Substitutions in a minibinder against a Rhododendron S-protein homolog

The surface this 89-residue minibinder covers on its target, an S-protein homolog from Rhododendron, has two parts. One is a leucine-rich, partly helical stretch near the N-terminus. The other is a group of strands where aromatic side chains lie among acidic ones.

Target sequence: MSYHTNHVLLLALTLMAMHQSPVAKSVTLAIGSVFIFNQVPGPLNIHCQSDHKDFGPRTLPPFDVLEWNVSIVIGKTEVYSCDMSSGNLHGRFDLFDSRTDWNTERCGIKNFDCSWKVAEDGVFLFSAKKGDYVVQYPWSK

Starting binder: MPELINIGARVDEEGIAEMKILFRFEDRLRVARVKVPATEEVLREIAEELRRDFGAEILAARRPSEREYTIAFRLPKSGRRFTLRFLFR

Predicted complex (target, then binder):
């Protein structure tokens, strides 16, 4: 009987589901995460930043994910914009806006988890209402 | 039961596949990272696990070239389709 792949995916998801996020020190309404999944067939050059934080330029290999946490704090607004390119594809996109992504229209209301898929045909956000990715931005040009 | 949202894989120079699995559980999105040898036998067993444990309909589980193994599947509850590619160097 083979045991080396038996339930490997289910066990990994179960173990990660038990993991808890750290508690912030400031007054925080919510803690969420932004996920950017590279699904173009090549490397994705990406540079995400806000007025208060700059993640620096990165090259995300094909099928890899970039992840960071966001905090919603009373009286503070935060917008993360990302410059992206891969081959002839390019654009600059707002991937998190604490004012709008806080309510349930783009990201979840409870924990503000925003899942982006970057593909050859556009930049998609996972919609909990539709249960699927929905295109939010076309590539430039 | 965790809800699969997205999945991708990368094969390193040593032939180890690292899968990154985005899933939803209790209204949170999380990423699980799984490393397996990227042999055809192991990758075929990953496809069987998707079918068995996640109810996936396997549309293809094959090696279209020397540099690629592909698992295409559909989750019947949502109707969503996935293409999981393992690209070899």
């Amino acid at each position: 009987m083979s045991y080396h792949t038996n339930h490997v995916l289910l066990l990994a998801l179960t173990l990660m589901a038990m993991h808890q996020s750290p508690v912030a020190k400031s007054v925080t309404l919510a803690i969420g995460s932004v996920f950017i999944f590279n699904q173009v067939p090549g490397p994705l050059n990406i540079h995400c930043q806000s007025d208060h934080k700059d993640f620096g330029p990165r090259t995300l290999p094909p099928f890899d994910v970039l992840e960071w946490n966001v905090s919603i704090v009373i009286g503070k607004t935060e917008v993360y914009s990302c410059d992206m390119s891969s081959g002839n594809l390019h654009g600059r996109f707002d991937l998190f806006d604490s004012r709008t992504d806080w309510n349930t229209e783009r990201c979840g209301i409870k924990n503000f988890d925003c899942s982006w898929k970057v593909a050859e045909d556009g930049v998609f956000l996972f919609s909990a209402k539709k249960g699927d990715y929905v295109v939010q931005y076309p590539w430039s040009k | 039961m965790p809800e699969l949202i997205n999945i991708g894989a990368r094969v390193d120079e040593e032939g180890i596949a690292e899968m990154k699995i985005l899933f939803r559980f209790e209204d949170r999105l999380r990423v699980a990272r799984v490393k397996v040898p990227a042999t055809e036998e192991v990758l075929r067993e990953i496809a069987e696990e998707l079918r068995r444990d996640f109810g996936a309909e396997i549309l293809a589980a094959r090696r279209p070239s020397e540099r690629e193994y592909t698992i295409a599947f559909r989750l019947p509850k949502s109707g969503r389709r996935f293409t999981l590619r393992f690209l070899f160097r």

Every structure and every effect on binding described here comes from computation rather than experiment. Each design is made from, and compared with, the best one so far, called the template. The first template is the starting binder, which cannot be placed reliably on the target.

1. P2→Y is predicted to be advantageous and gives the new template. The binder now has a defined position, with this loop tyrosine lying against target L10, L13, T14 and A17 and hydrogen bonding to T14. A ring tipped with a hydroxyl plausibly suits this mostly nonpolar helix.

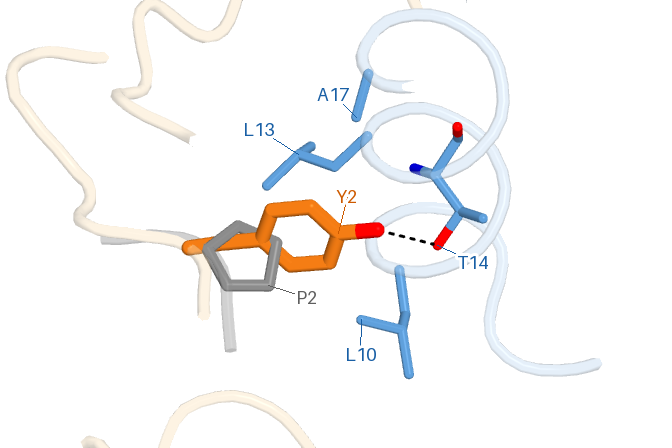
P2→Y, with the old side chain gray, the new one orange, and target L10, L13, T14 and A17 blue. The close-ups each come from a single predicted structure, whose polar contacts are dashed; the text follows the consensus of the predictions, so the two can differ.

2. F23→Y leaves predicted binding about the same and is not kept. In strand 2, the phenylalanine rests on target L13, M16 and A17; tyrosine keeps only L13, adding a hydrogen bond to its backbone. Binder E49 gains contacts while binder R28 and R30 lose hydrogen bonds, so the changes may cancel.

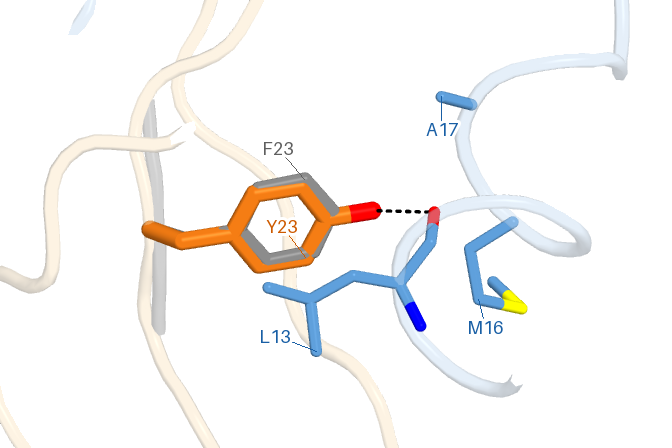
F23→Y beside target L13, M16 and A17.

3. E45→D is predicted to be tolerated, and the template stands. The shorter acid in helix 1 no longer reaches target T5, and binder E49 loses a hydrogen bond to the backbone of target H7. Neither contact seems to count for much.

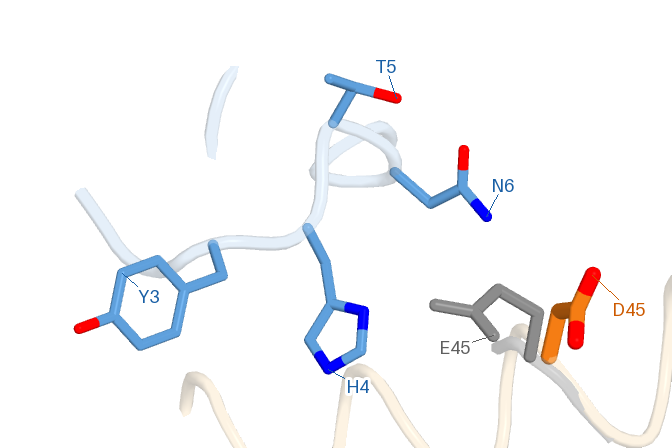
E45→D near target Y3, H4, T5 and N6.

4. E26→P brings no clear predicted change and is set aside. Neither residue at this loop position holds a lasting target contact. Elsewhere, binder Y2 lets go of target L10 and T14, perhaps offset by new packing on target M16 and a salt bridge from binder R10 to target D64.

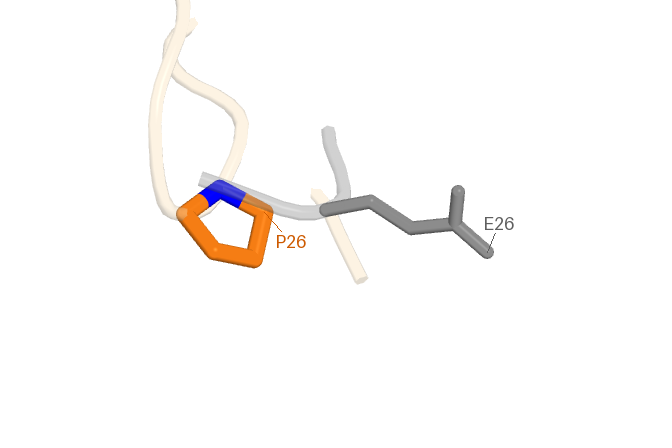
E26→P, with the old binder laid onto the new pose and no target residue near enough to draw.

5. K20→S is a large predicted gain and is carried forward. The strand 2 lysine lies along target D64 and V65, pairing with the acid; serine sits against target F37 instead. Binder R33 gains a hydrogen bond to the backbone of target V65, and binder E49 meets target L9. The smaller residue may let the strands settle together better, outweighing the lost salt bridge.

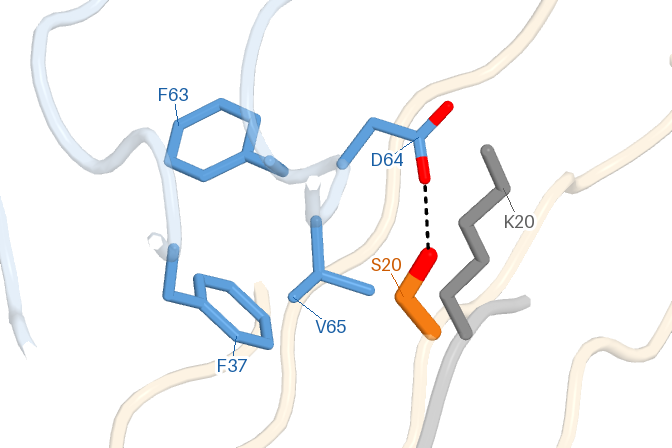
K20→S among target F37, F63, D64 and V65.

6. I21→T + D27→G + L29→M is predicted to bind better and becomes the template. Methionine in strand 3 keeps leucine's contacts with target F35 and D113 and extends to S115 and F126. Glycine gives up a salt bridge to target K110 but retains the backbone hydrogen bond to target N111, while position 21 remains marginal. Methionine's reach is an attractive explanation, though the three effects cannot be separated.

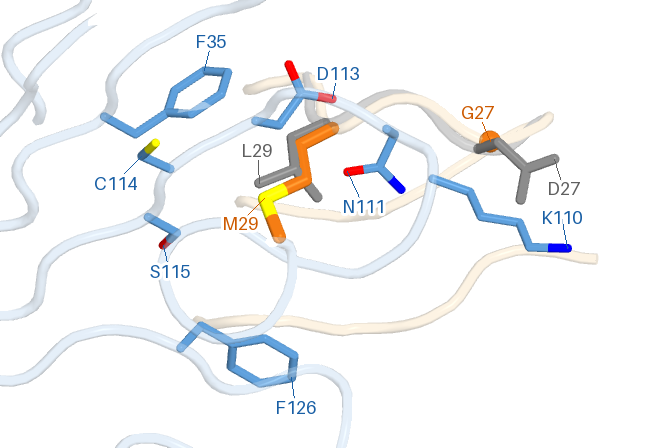
L29→M and D27→G with target F35, K110, N111, D113, S115 and F126.

7. I5→V is a predicted loss, so isoleucine stays. Both side chains meet target F126 and Y133 from strand 1, but valine, one carbon smaller, probably fits these rings less snugly. The links from binder G27 to target N111 and from binder R33 to target E67 also disappear.

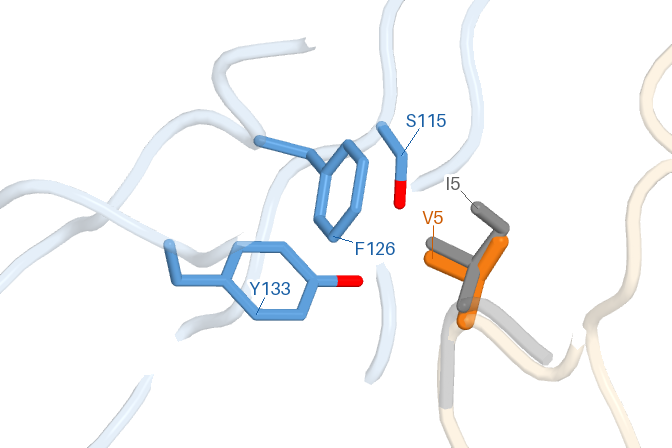
I5→V beside target S115, F126 and Y133.

8. D53→E is predicted to be neutral and is not adopted. The helix 1 aspartate leans on target L10, whereas glutamate finds no regular partner. Binder R33 again loses its salt bridge to target E67, which suggests that this pair alone is not decisive.

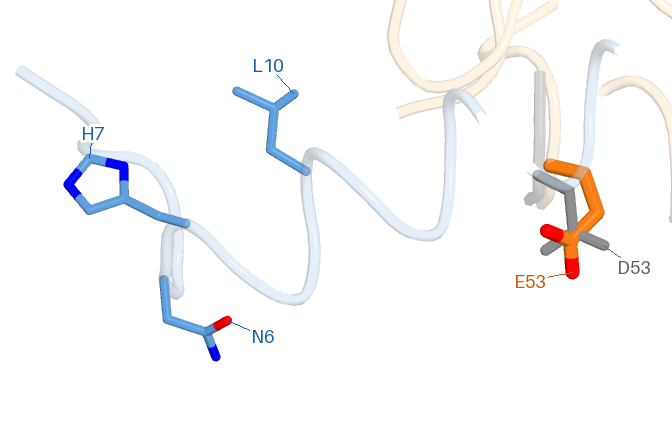
D53→E near target N6, H7 and L10.

9. G8→Y + R10→K + F23→W is predicted to be severely damaging and is discarded. The binder can no longer be placed with confidence. In the template, G8 skims target F37 and F63, R10 holds target P61 and the P62 backbone, and F23 rests on target L13. Crowding by the larger rings or loss of the arginine's hydrogen bond could be responsible.

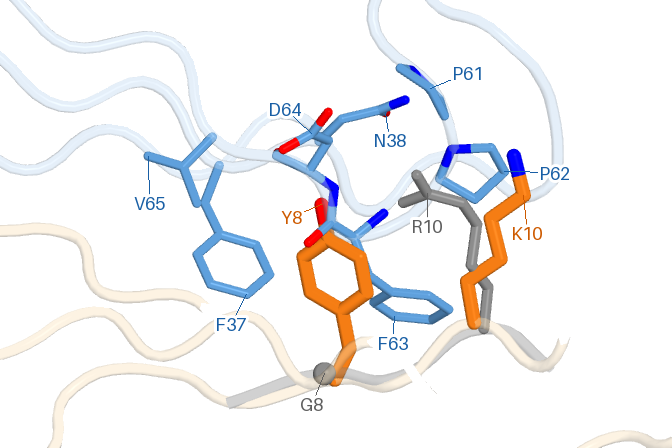
R10→K and G8→Y laid onto the earlier design's pose, with target F37, P61, P62 and F63.

10. With G8→F + A9→I + P37→H, the predicted loss is large and the template is unchanged. Again no reliable placement emerges. Beforehand, binder A9 only grazes target F63, and binder P37 has no consistent contact. This design and the previous one both put a ring at position 8, hinting at limited room there without proving it.

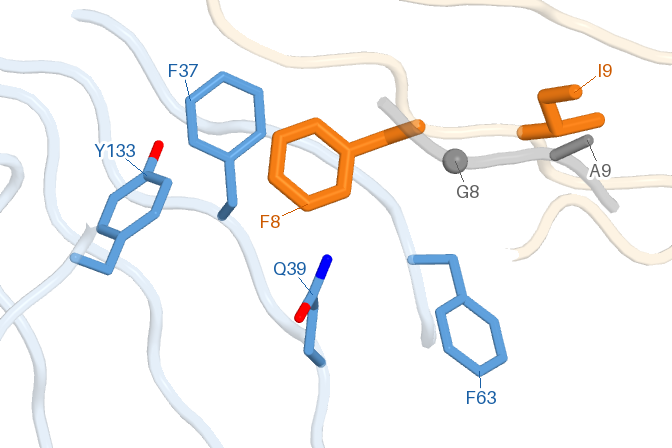
G8→F and A9→I with target F37, Q39, F63 and Y133.

11. S20→R is predicted to be tolerated, though serine remains in the template. Serine touches target F37 and, in this template, hydrogen bonds to the backbone of target F63. Arginine keeps F37 and trades that bond for packing on target D64 and V65 and a salt bridge to D64. Length and charge alone therefore cannot explain lysine's poorer showing; contact with F37, which lysine lacks, may matter more.

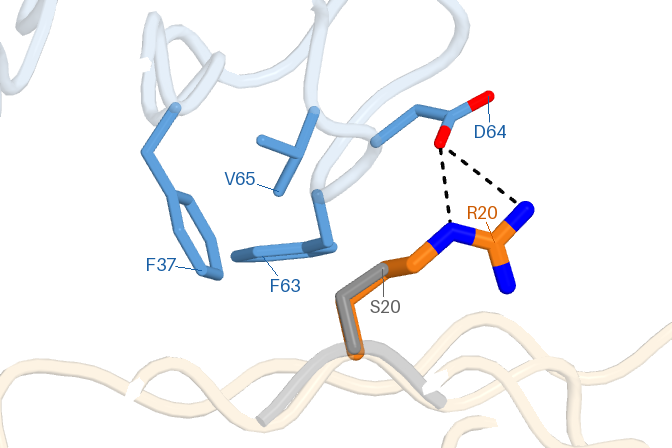
S20→R among target F37, F63, D64 and V65.

12. R33→K + E45→Y + F54→Q is predicted to bind worse and is dropped. Arginine ties strand 3 to target E67 and the V65 backbone; lysine turns to target D64, which binder E18 now also approaches, acid against acid. Glutamine loses phenylalanine's nonpolar contact with target L10, and position 45 stays peripheral. Both poorer charge pairing and lost packing may contribute.

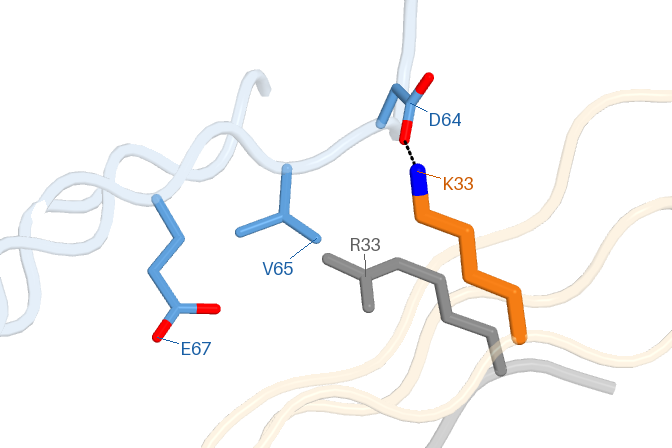
R33→K with target D64, V65 and E67.

13. S20→I + T21→V + R28→Y produces a large predicted loss and is not retained. Isoleucine meets target V65 in place of F37 and the F63 backbone, while valine picks up target L13. Tyrosine stays against target N111 but cannot replace arginine's salt bridge to target D113. Binder R33 also loses both polar links, so the cost may be spread over several sites.

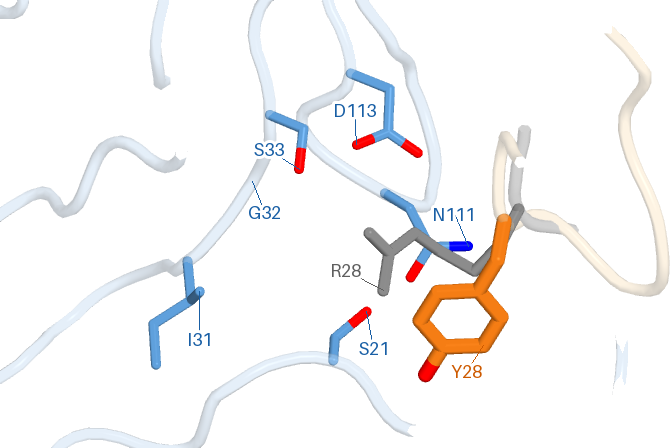
R28→Y near target I31, S33, N111 and D113.

14. A9→Y + S20→A + G27→D is predicted to be damaging, and the template holds. Tyrosine, like alanine before it, merely brushes target F63, and position 27 keeps its backbone bond to target N111. Binder A20 still meets target F37 but lacks the hydrogen bond to the F63 backbone. That is the clearest local loss, though it is not tested alone.

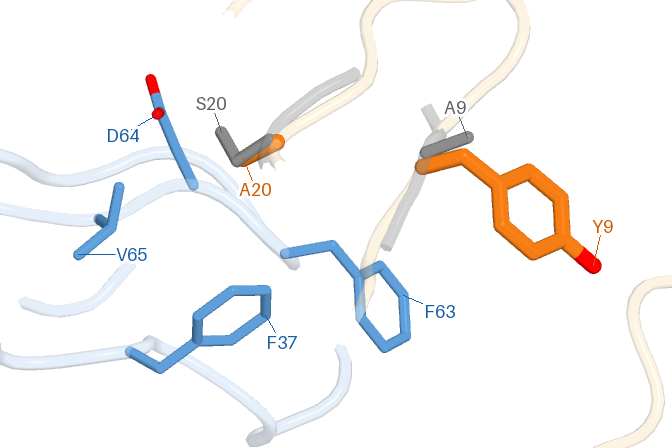
S20→A and A9→Y with target F37, F63, D64 and V65.

15. R10→F is predicted to bind far worse, so arginine is kept. It lies over target P61 and hydrogen bonds to the backbone of target P62; phenylalanine touches P62 but its ring cannot donate that bond. Binder S20 also leaves target F37, suggesting that the arginine helps hold the neighbouring strand in place.

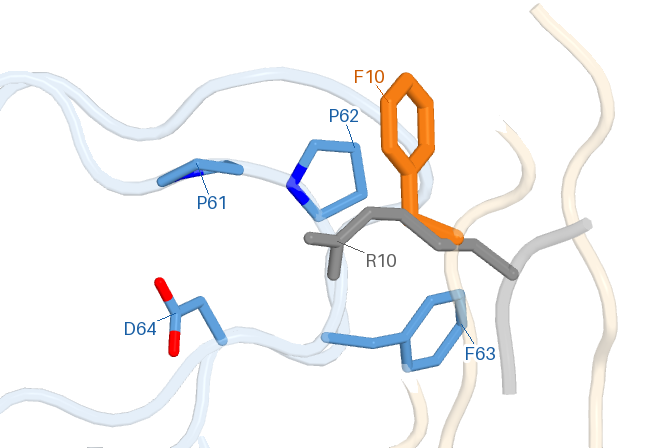
R10→F beside target P61, P62, F63 and D64.

16. A9→I on its own is a predicted loss and is left behind. Contact with target F63 remains slight, but binder S20 moves its hydrogen bond from the F63 backbone to target D64, and binder R33 parts from target E67. The extra bulk may shift the sheet. The loss is smaller than in design 10, implicating that design's other substitutions too.

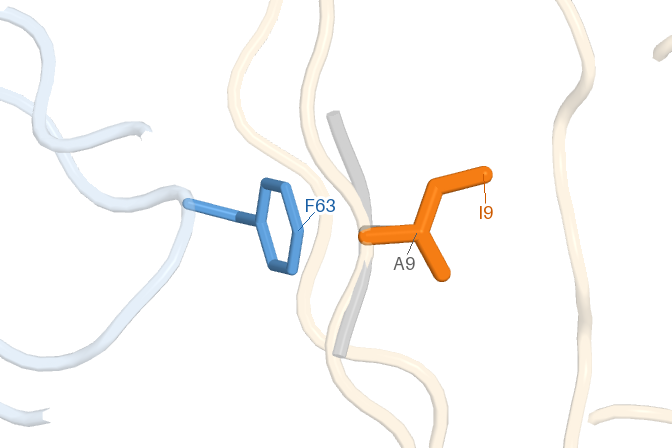
A9→I next to target F63.

17. L22→A is predicted to be strongly damaging, and leucine stays. From strand 2 it spans target F35 and F37, whereas alanine reaches only F37, probably leaving a gap over the aromatic patch. Binder R10 and R33 also lose their links to target P62 and E67, respectively.

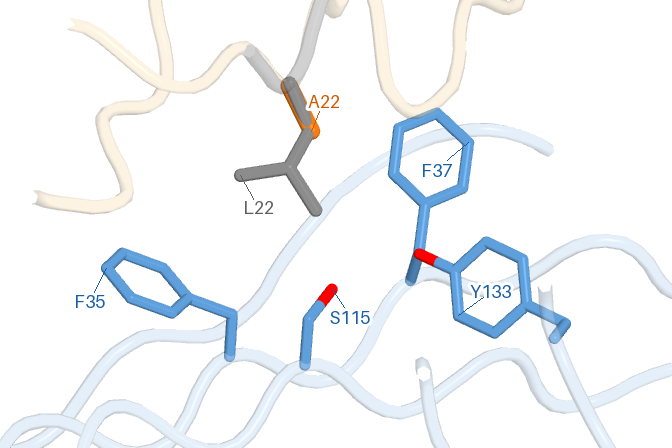
L22→A with target F35, F37, S115 and Y133.

The best overall is design 6, carrying P2→Y + K20→S + I21→T + D27→G + L29→M. It is predicted to bind far better than the start, with a confidently modelled interface.

Final binder: MYELINIGARVDEEGIAEMSTLFRFEGRMRVARVKVPATEEVLREIAEELRRDFGAEILAARRPSEREYTIAFRLPKSGRRFTLRFLFR

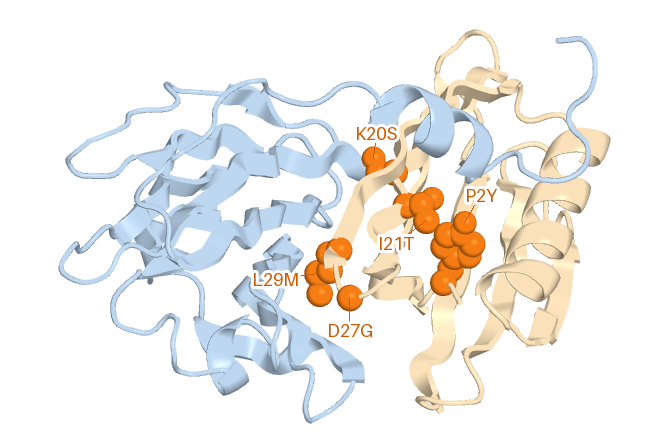
The final complex, with the target pale blue, the binder pale orange and side chains that differ from the start as orange spheres.

The predictions favor a binder that covers the target's aromatic strands with substantial nonpolar side chains: L22 on target F35 and F37, I5 on target F126 and Y133, and probably M29 on target F35 and F126. Along the target's N-terminal stretch, binder Y2 and F54 meet L10, binder F23 meets L13, and binder M19, I46 and L50 gather around L9, while binder E49 hydrogen bonds to the backbone.

Around this packing they favor arginine at binder position 10, bonded to the target P62 backbone, and serine or arginine at 20, touching target F37. Binder R28 and R33, paired with target D113 and E67, also look worth keeping, although they are only replaced in combination. The changes to avoid, on these predictions, are shortening binder I5 or L22, restoring proline at 2 or lysine at 20, putting phenylalanine at 10, and adding bulk at 9 or, less certainly, at 8.